User: The target is a BolA family transcriptional regulator from Bacteria candidate phyla, possibly just one domain: MNKKELLKEMEDALSEMGIQVKYETITGDGGYCKYKDKECIILNRVLPMSARVSALKSILKDLLSKREDVFIKPVVRDSIYGDENDQNSQ
The starting design is a 68-residue minibinder: MDYEAQFDELVEALRSSDLSEEEKERIAREFESLRREIEAAGVPDDDFEFQMSPTAALYGFQYLAQNQ

Computed backbone of the complex, before any changes:
Amino acid sequence: MNKKELLKEMEDALSEMGIQVKYETITGDGGYCKYKDKECIILNRVLPMSARVSALKSILKDLLSKREDVFIKPVVRDSIYGDENDQNSQ
Amino acid sequence: MDYEAQFDELVEALRSSDLSEEEKERIAREFESLRREIEAAGVPDDDFEFQMSPTAALYGFQYLAQNQ
């Protein structure tokens, strides 16, 4: 899965969780935002594709560690966690 | 020391239209002050969180206040 496809899949997975990803003119990379039962992600609109992917991977990993009943497509889950598992080659 | 009430006031201010850049900067500083107080107090962050600069957080909280 290329980075553009992975980015779209991660944004779709977050949307299924009720978390919209918004691109804004900000300083820094952006991140996760929560207010009571509502959540969104704000990212810097000038981030290159690799930085967007890295930011969303980090946020998704954290969310999945805290939530038990979230469905993520297997190929997306493997891409999010694959770097850690593939590095082990075990 | 009611962090939820203070945070609610700031978010409600963001719902108002036509905030000046000066007003936005003041609100961002208050978000940062609240975040520092909560971290110092060691209170669990169950009601609100922002993993970004306080100025970027204005966009997030404004969106969340408007898109109910």
How does it sit?

Advisor: All structures and binding effects here are computed predictions rather than experimental measurements. The binder runs along a target strand, with D47, E49 and Q51 forming backbone hydrogen bonds to target K36, K34 and Y32. From the binder's first helix, F7, D8 and V11 gather around target Y35, and D8 also makes a salt bridge to K36. Binder M52 and the third helix, including Y59, F61, Y63 and L64, cover a patch around target I26, C33, C40 and I42.

User: Will the target be bound less tightly after the binder changes E49->R, Q51->L and A56->M?

Advisor: Yes, far less tightly, by prediction. E49 and Q51 lie against target Y32, and A56 against I26. The mutant has no reliable placement, so its contacts cannot show which change hurts. The start remains the working design.

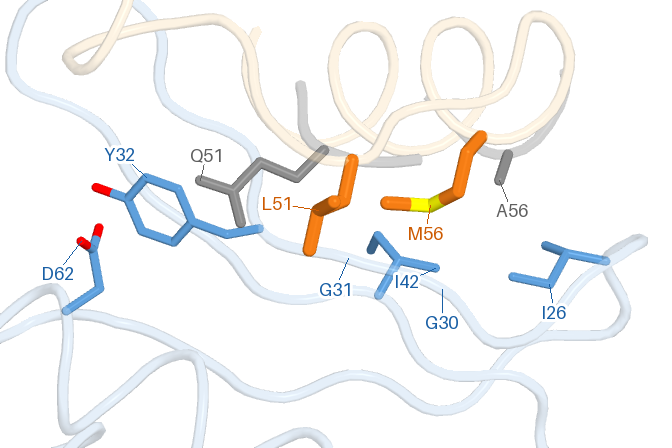
A56->M and Q51->L near target I26 and Y32, with old side chains gray, new ones orange and target residues blue. In every panel, a dashed line is a polar contact in that particular model; some don't hold up in repeat predictions, and the text doesn't count them.

User: Does the mutant with E49->N, Y59->R and L64->H enhance binding?

Advisor: No, predicted binding drops sharply, and the pose becomes uncertain. Binder Y59 covers target I26 and I42, while L64 nestles between C33, Y35 and C40. More polar replacements may suit these greasy surfaces poorly.

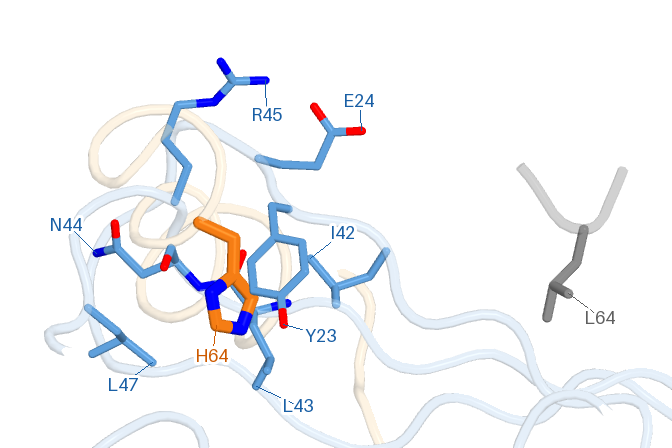
L64->H, overlaid on the earlier pose, with target E24, I42 and L43.

User: How does Q51->F, M52->K and Y63->V compare with the working design?

Advisor: It falls far short in predicted affinity, with no dependable pose. Binder M52 fills a site lined by target G30 through C33 and I42, where a charge is plausibly costly. Valine also lacks Y63's reach toward target Q20 and K22.

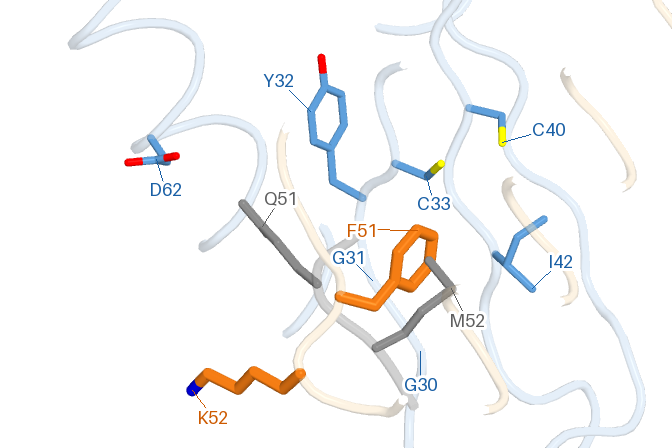
Q51->F and M52->K near target Y32, C33 and I42.

User: Will binding weaken after V11->L and F61->M?

Advisor: Yes, it is predicted to weaken greatly. Both original residues press on target Y35, and no trustworthy arrangement emerges without them. The replacements are still hydrophobic, so shape probably matters here.

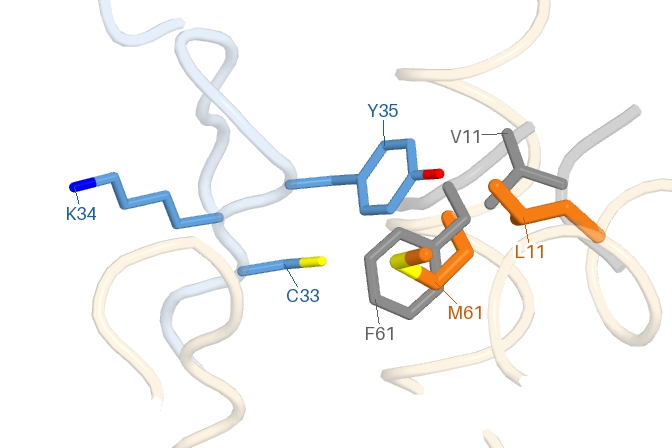
F61->M and V11->L beside target C33 and Y35.

User: Do D47->Q, M52->L and Q68->W enhance binding?

Advisor: No, they reduce predicted binding. Binder Q47 keeps the backbone bond to target K36, and W68 trades K38 for Y35, which binder F48 also reaches. However, L52 and Q51 no longer pack against target Y32, and Y59 loses its hydrogen bond to T25. Branched leucine may fit less well than flexible methionine.

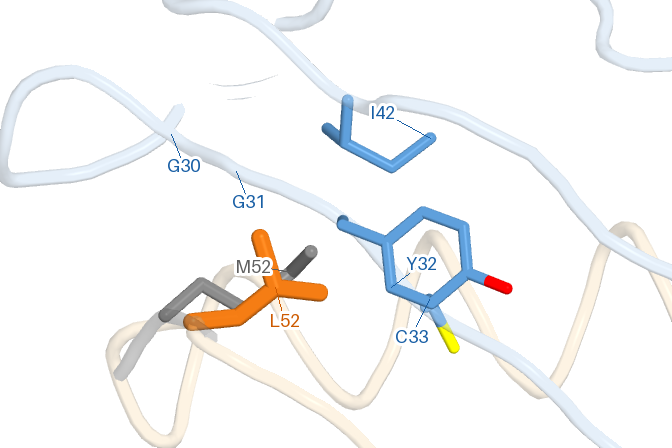
M52->L among target G31, Y32, C33 and I42.

User: How does F7->W with D47->Q compare?

Advisor: Its computed affinity is far lower, and its placement is unresolved. Q47 is compatible with a pose in the previous mutant, so suspicion falls on the bulkier W7, which may crowd target Y35.

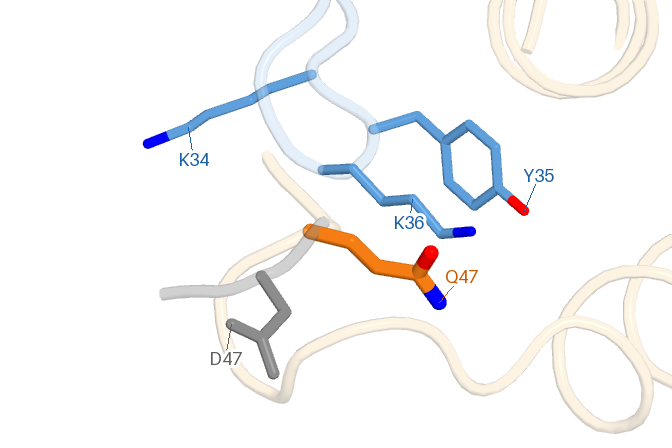
D47->Q beside target K34, Y35 and K36.

User: Will the target be held less tightly after Q51->S and Y63->F?

Advisor: No, about equally tightly in the model. Binder S51 keeps the backbone pairing with target Y32 and swaps packing for another hydrogen bond. F63 still meets target Q20, K22 and C40, suggesting that the hydroxyl is dispensable. The working design stays unchanged.

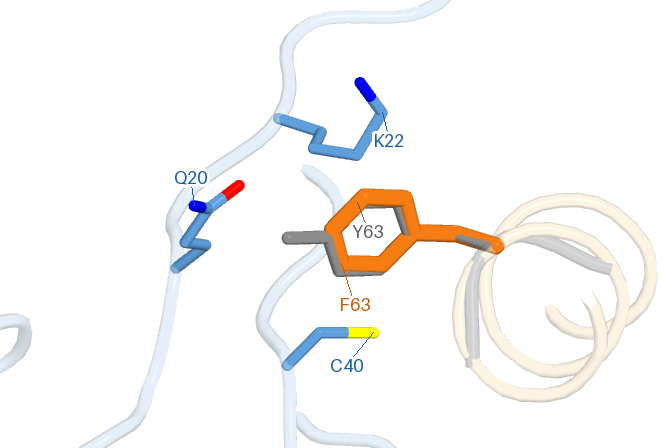
Y63->F against target Q20, K22 and C40.

User: Do Q51->H, T55->S and N67->Q enhance binding?

Advisor: Yes, predicted binding improves. Binder H51 preserves both backbone pairing and packing with target Y32, while S55 gives up a marginal touch on T27. The longer Q67 reaches target K38, which N67 does not steadily contact. That may help, though the effects cannot be separated. All three changes enter the working design.

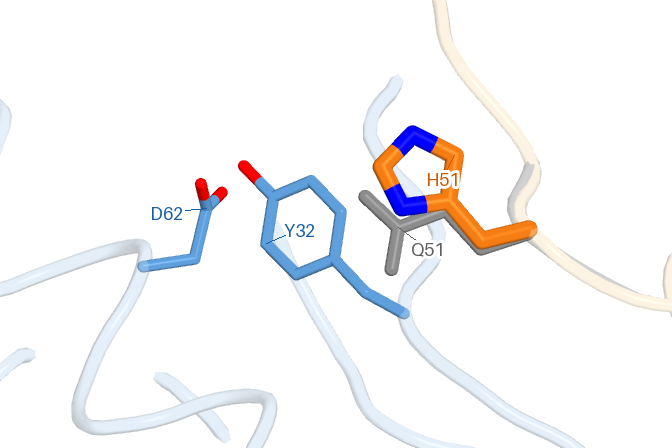
Q51->H with target Y32 and D62.

User: How does V11->K, D47->E and Q67->D compare with that design?

Advisor: It is predicted to bind much more weakly, and no clear pose remains. Binder K11 would put a charge where valine packs against target Y35, and the shorter D67 might not reach K38.

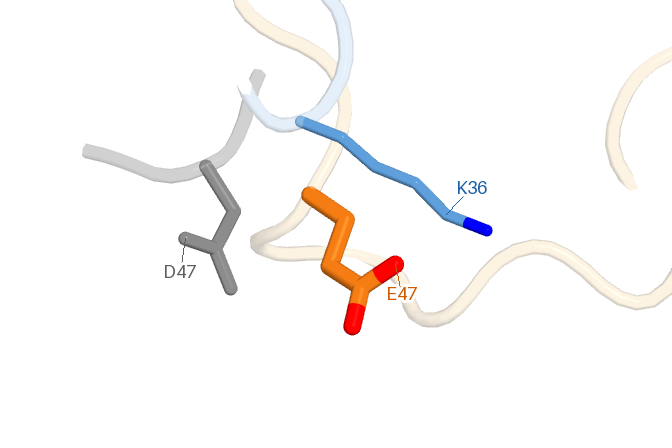
D47->E beside target K36.

User: Will binding be looser after V11->A, H51->S and G60->A?

Advisor: Yes, the prediction is far looser, with uncertain geometry. Serine at 51 is tolerated in an earlier mutant, which points toward the others. Binder A11 offers target Y35 less surface, and A60 adds a methyl where glycine skims C33, C40 and I42.

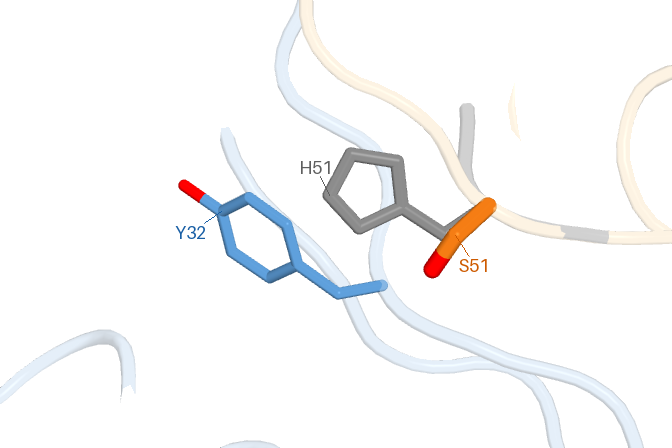
H51->S beside target Y32.

User: Does the mutant with D8->Q, Y59->Q and G60->F enhance binding?

Advisor: No, modelled binding is greatly reduced, and the binder finds no convincing position. It loses the charge that pairs with target K36 and the ring covering I26, while F60 adds bulk where space looks scarce.

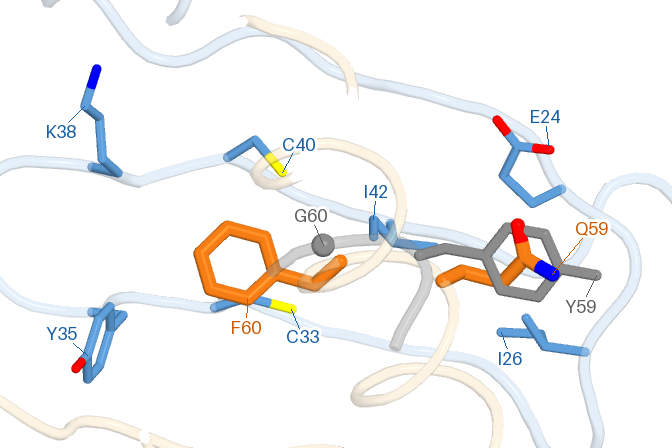
G60->F and Y59->Q near target I26, C33, C40 and I42.

User: How does D47->S, S53->T and Q66->R compare?

Advisor: It outperforms the working design in predicted affinity and replaces it. Binder S47 retains the backbone bond to target K36, T53 still only grazes T27, and R66 has no lasting contact. Binder F48 gains packing on target Y35, while Q67 loses its packing on K38. These contacts do not clearly explain the gain.

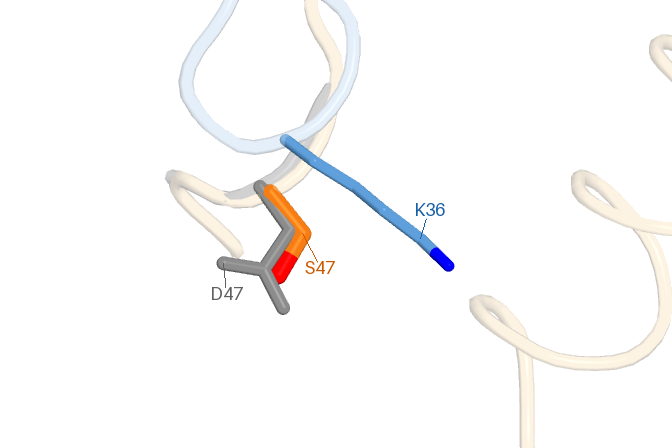
D47->S beside target K36.

User: Will the target be bound less tightly after D8->N, M52->K and Y59->Q?

Advisor: Yes, much less tightly in the prediction, with no credible pose. Asparagine cannot make a salt bridge to target K36, and the other changes remove hydrophobic cover from I42. Any of them could be responsible.

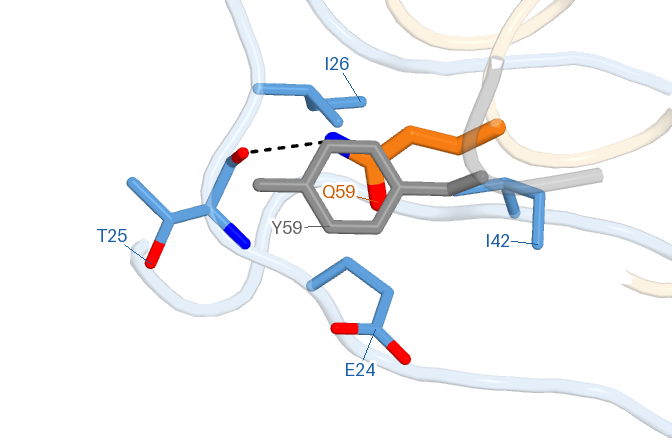
Y59->Q near target E24, T25, I26 and I42.

User: Do E49->K, L64->Y and Q68->P enhance binding?

Advisor: No, they are predicted to reduce it greatly. Binder K49 keeps its strand contacts but sits near target K66, a likely repulsion. Y64 gains a hydrogen bond to the backbone of target C40 yet loses C33 and K34, suggesting a poorer fit. P68 drops a faint contact with target K38, and binder Y63 leaves Q20, although binder F50 now packs against C33.

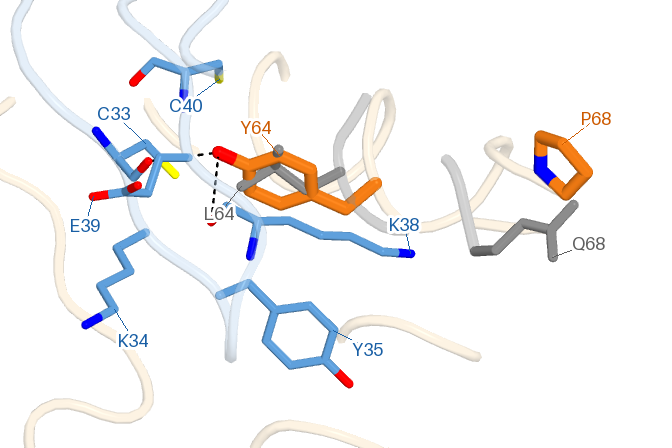
L64->Y and Q68->P near target C33, Y35, K38 and C40.

User: How does F50->L, G60->Q and Q67->L compare?

Advisor: It falls well short in computed affinity and cannot be placed reliably. Binder F50 only brushes target Y32 and C33 but may support the binder's fold. Q60 could crowd target C40 and I42, and L67 alters a residue whose backbone bonds to K38.

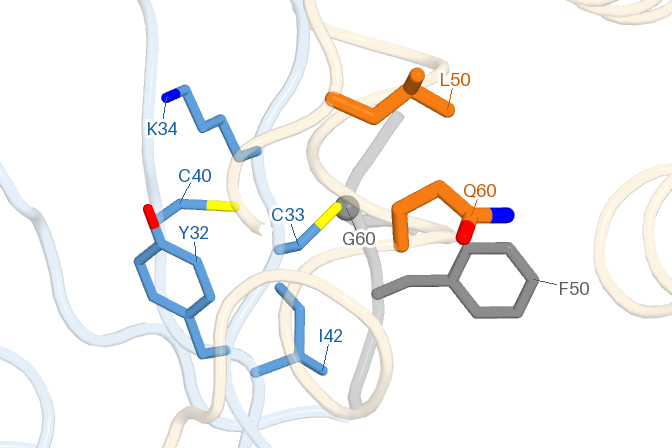
G60->Q and F50->L, overlaid on the earlier pose, near target C33, C40 and I42.

User: Will binding weaken after V11->T, F50->K and A56->G?

Advisor: Yes, predicted binding weakens severely, leaving the pose in doubt. Binder T11 brings a hydroxyl to the packing against target Y35, and K50 replaces a ring with a charge. G56 removes the methyl resting on target I26 and may loosen its helix.

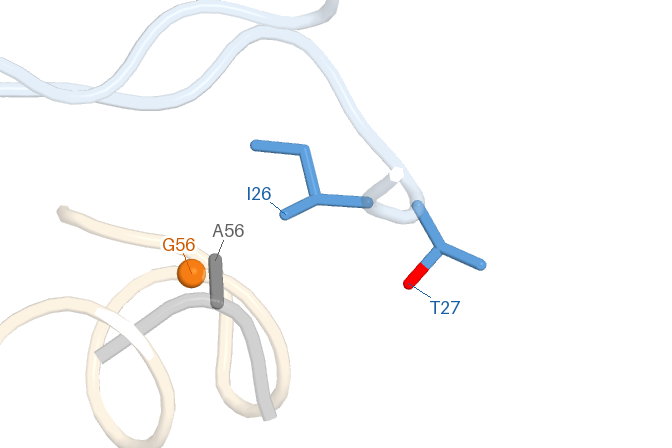
A56->G beside target I26 and T27.

User: Do D45->V and H51->N enhance binding?

Advisor: Yes, they enhance predicted binding, and both join the working design. Binder position 45 makes no consistent contact before or after. N51 keeps the backbone bond to target Y32 but stops packing against it, while binder Q67 regains packing on K38. Side-chain packing at 51 thus seems optional, but the source of the gain is unclear.

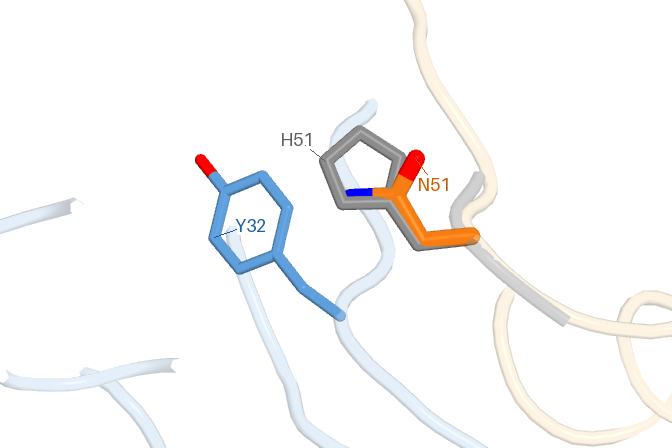
H51->N beside target Y32.

User: How does D8->T, S47->N and M52->K compare?

Advisor: It trails far behind in predicted affinity. Binder N47 keeps its backbone bond, but T8 loses the salt bridge to target K36 and the hydrogen bond to Y35. K52 abandons methionine's site, consistent with charge being unwelcome there. Binder A56, Y59 and Y63 also lose contacts with target I26, T25 and Q20. New links from binder E12, E49 and N51 to target Y35, K66 and G31, respectively, apparently cannot compensate.

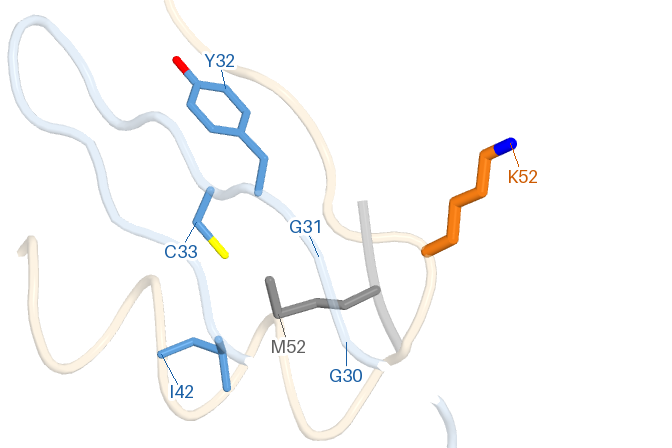
M52->K near target G31, Y32, C33 and I42.

User: Which design is best overall?

Advisor: The working design, which carries D45->V, D47->S, Q51->N, S53->T, T55->S, Q66->R and N67->Q. It has a confidently modelled interface and is predicted to bind far better than the start: MDYEAQFDELVEALRSSDLSEEEKERIAREFESLRREIEAAGVPVDSFEFNMTPSAALYGFQYLARQQ

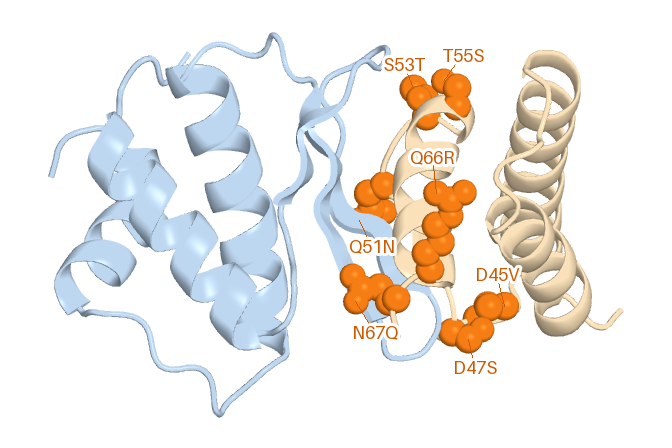
The final complex, with the target pale blue, the binder pale orange and changed side chains as orange spheres.

User: What does this target want from a binder?

Advisor: The predictions favor backbone pairing from binder positions 47, 49 and 51 to target K36, K34 and Y32. Serine at 47 and asparagine at 51 serve well, and glutamate at 49 avoids placing a positive charge near target K66.

Around target Y35, they favor closely fitting hydrophobic residues at binder F7, V11 and F61, with acidic D8 reaching target K36. The patch around target I26, C33, C40 and I42 suits methionine at 52, alanine at 56, tyrosine at 59, glycine at 60, an aromatic ring at 63 and leucine at 64. Glutamine at 67 can reach target K38.

They disfavor lysine at 52, any side chain at 60, and changes of size or polarity in the packed core. Because every mutant combines changes, these preferences are inferences. All the predicted gains leave that core intact and alter the loops and margins around it.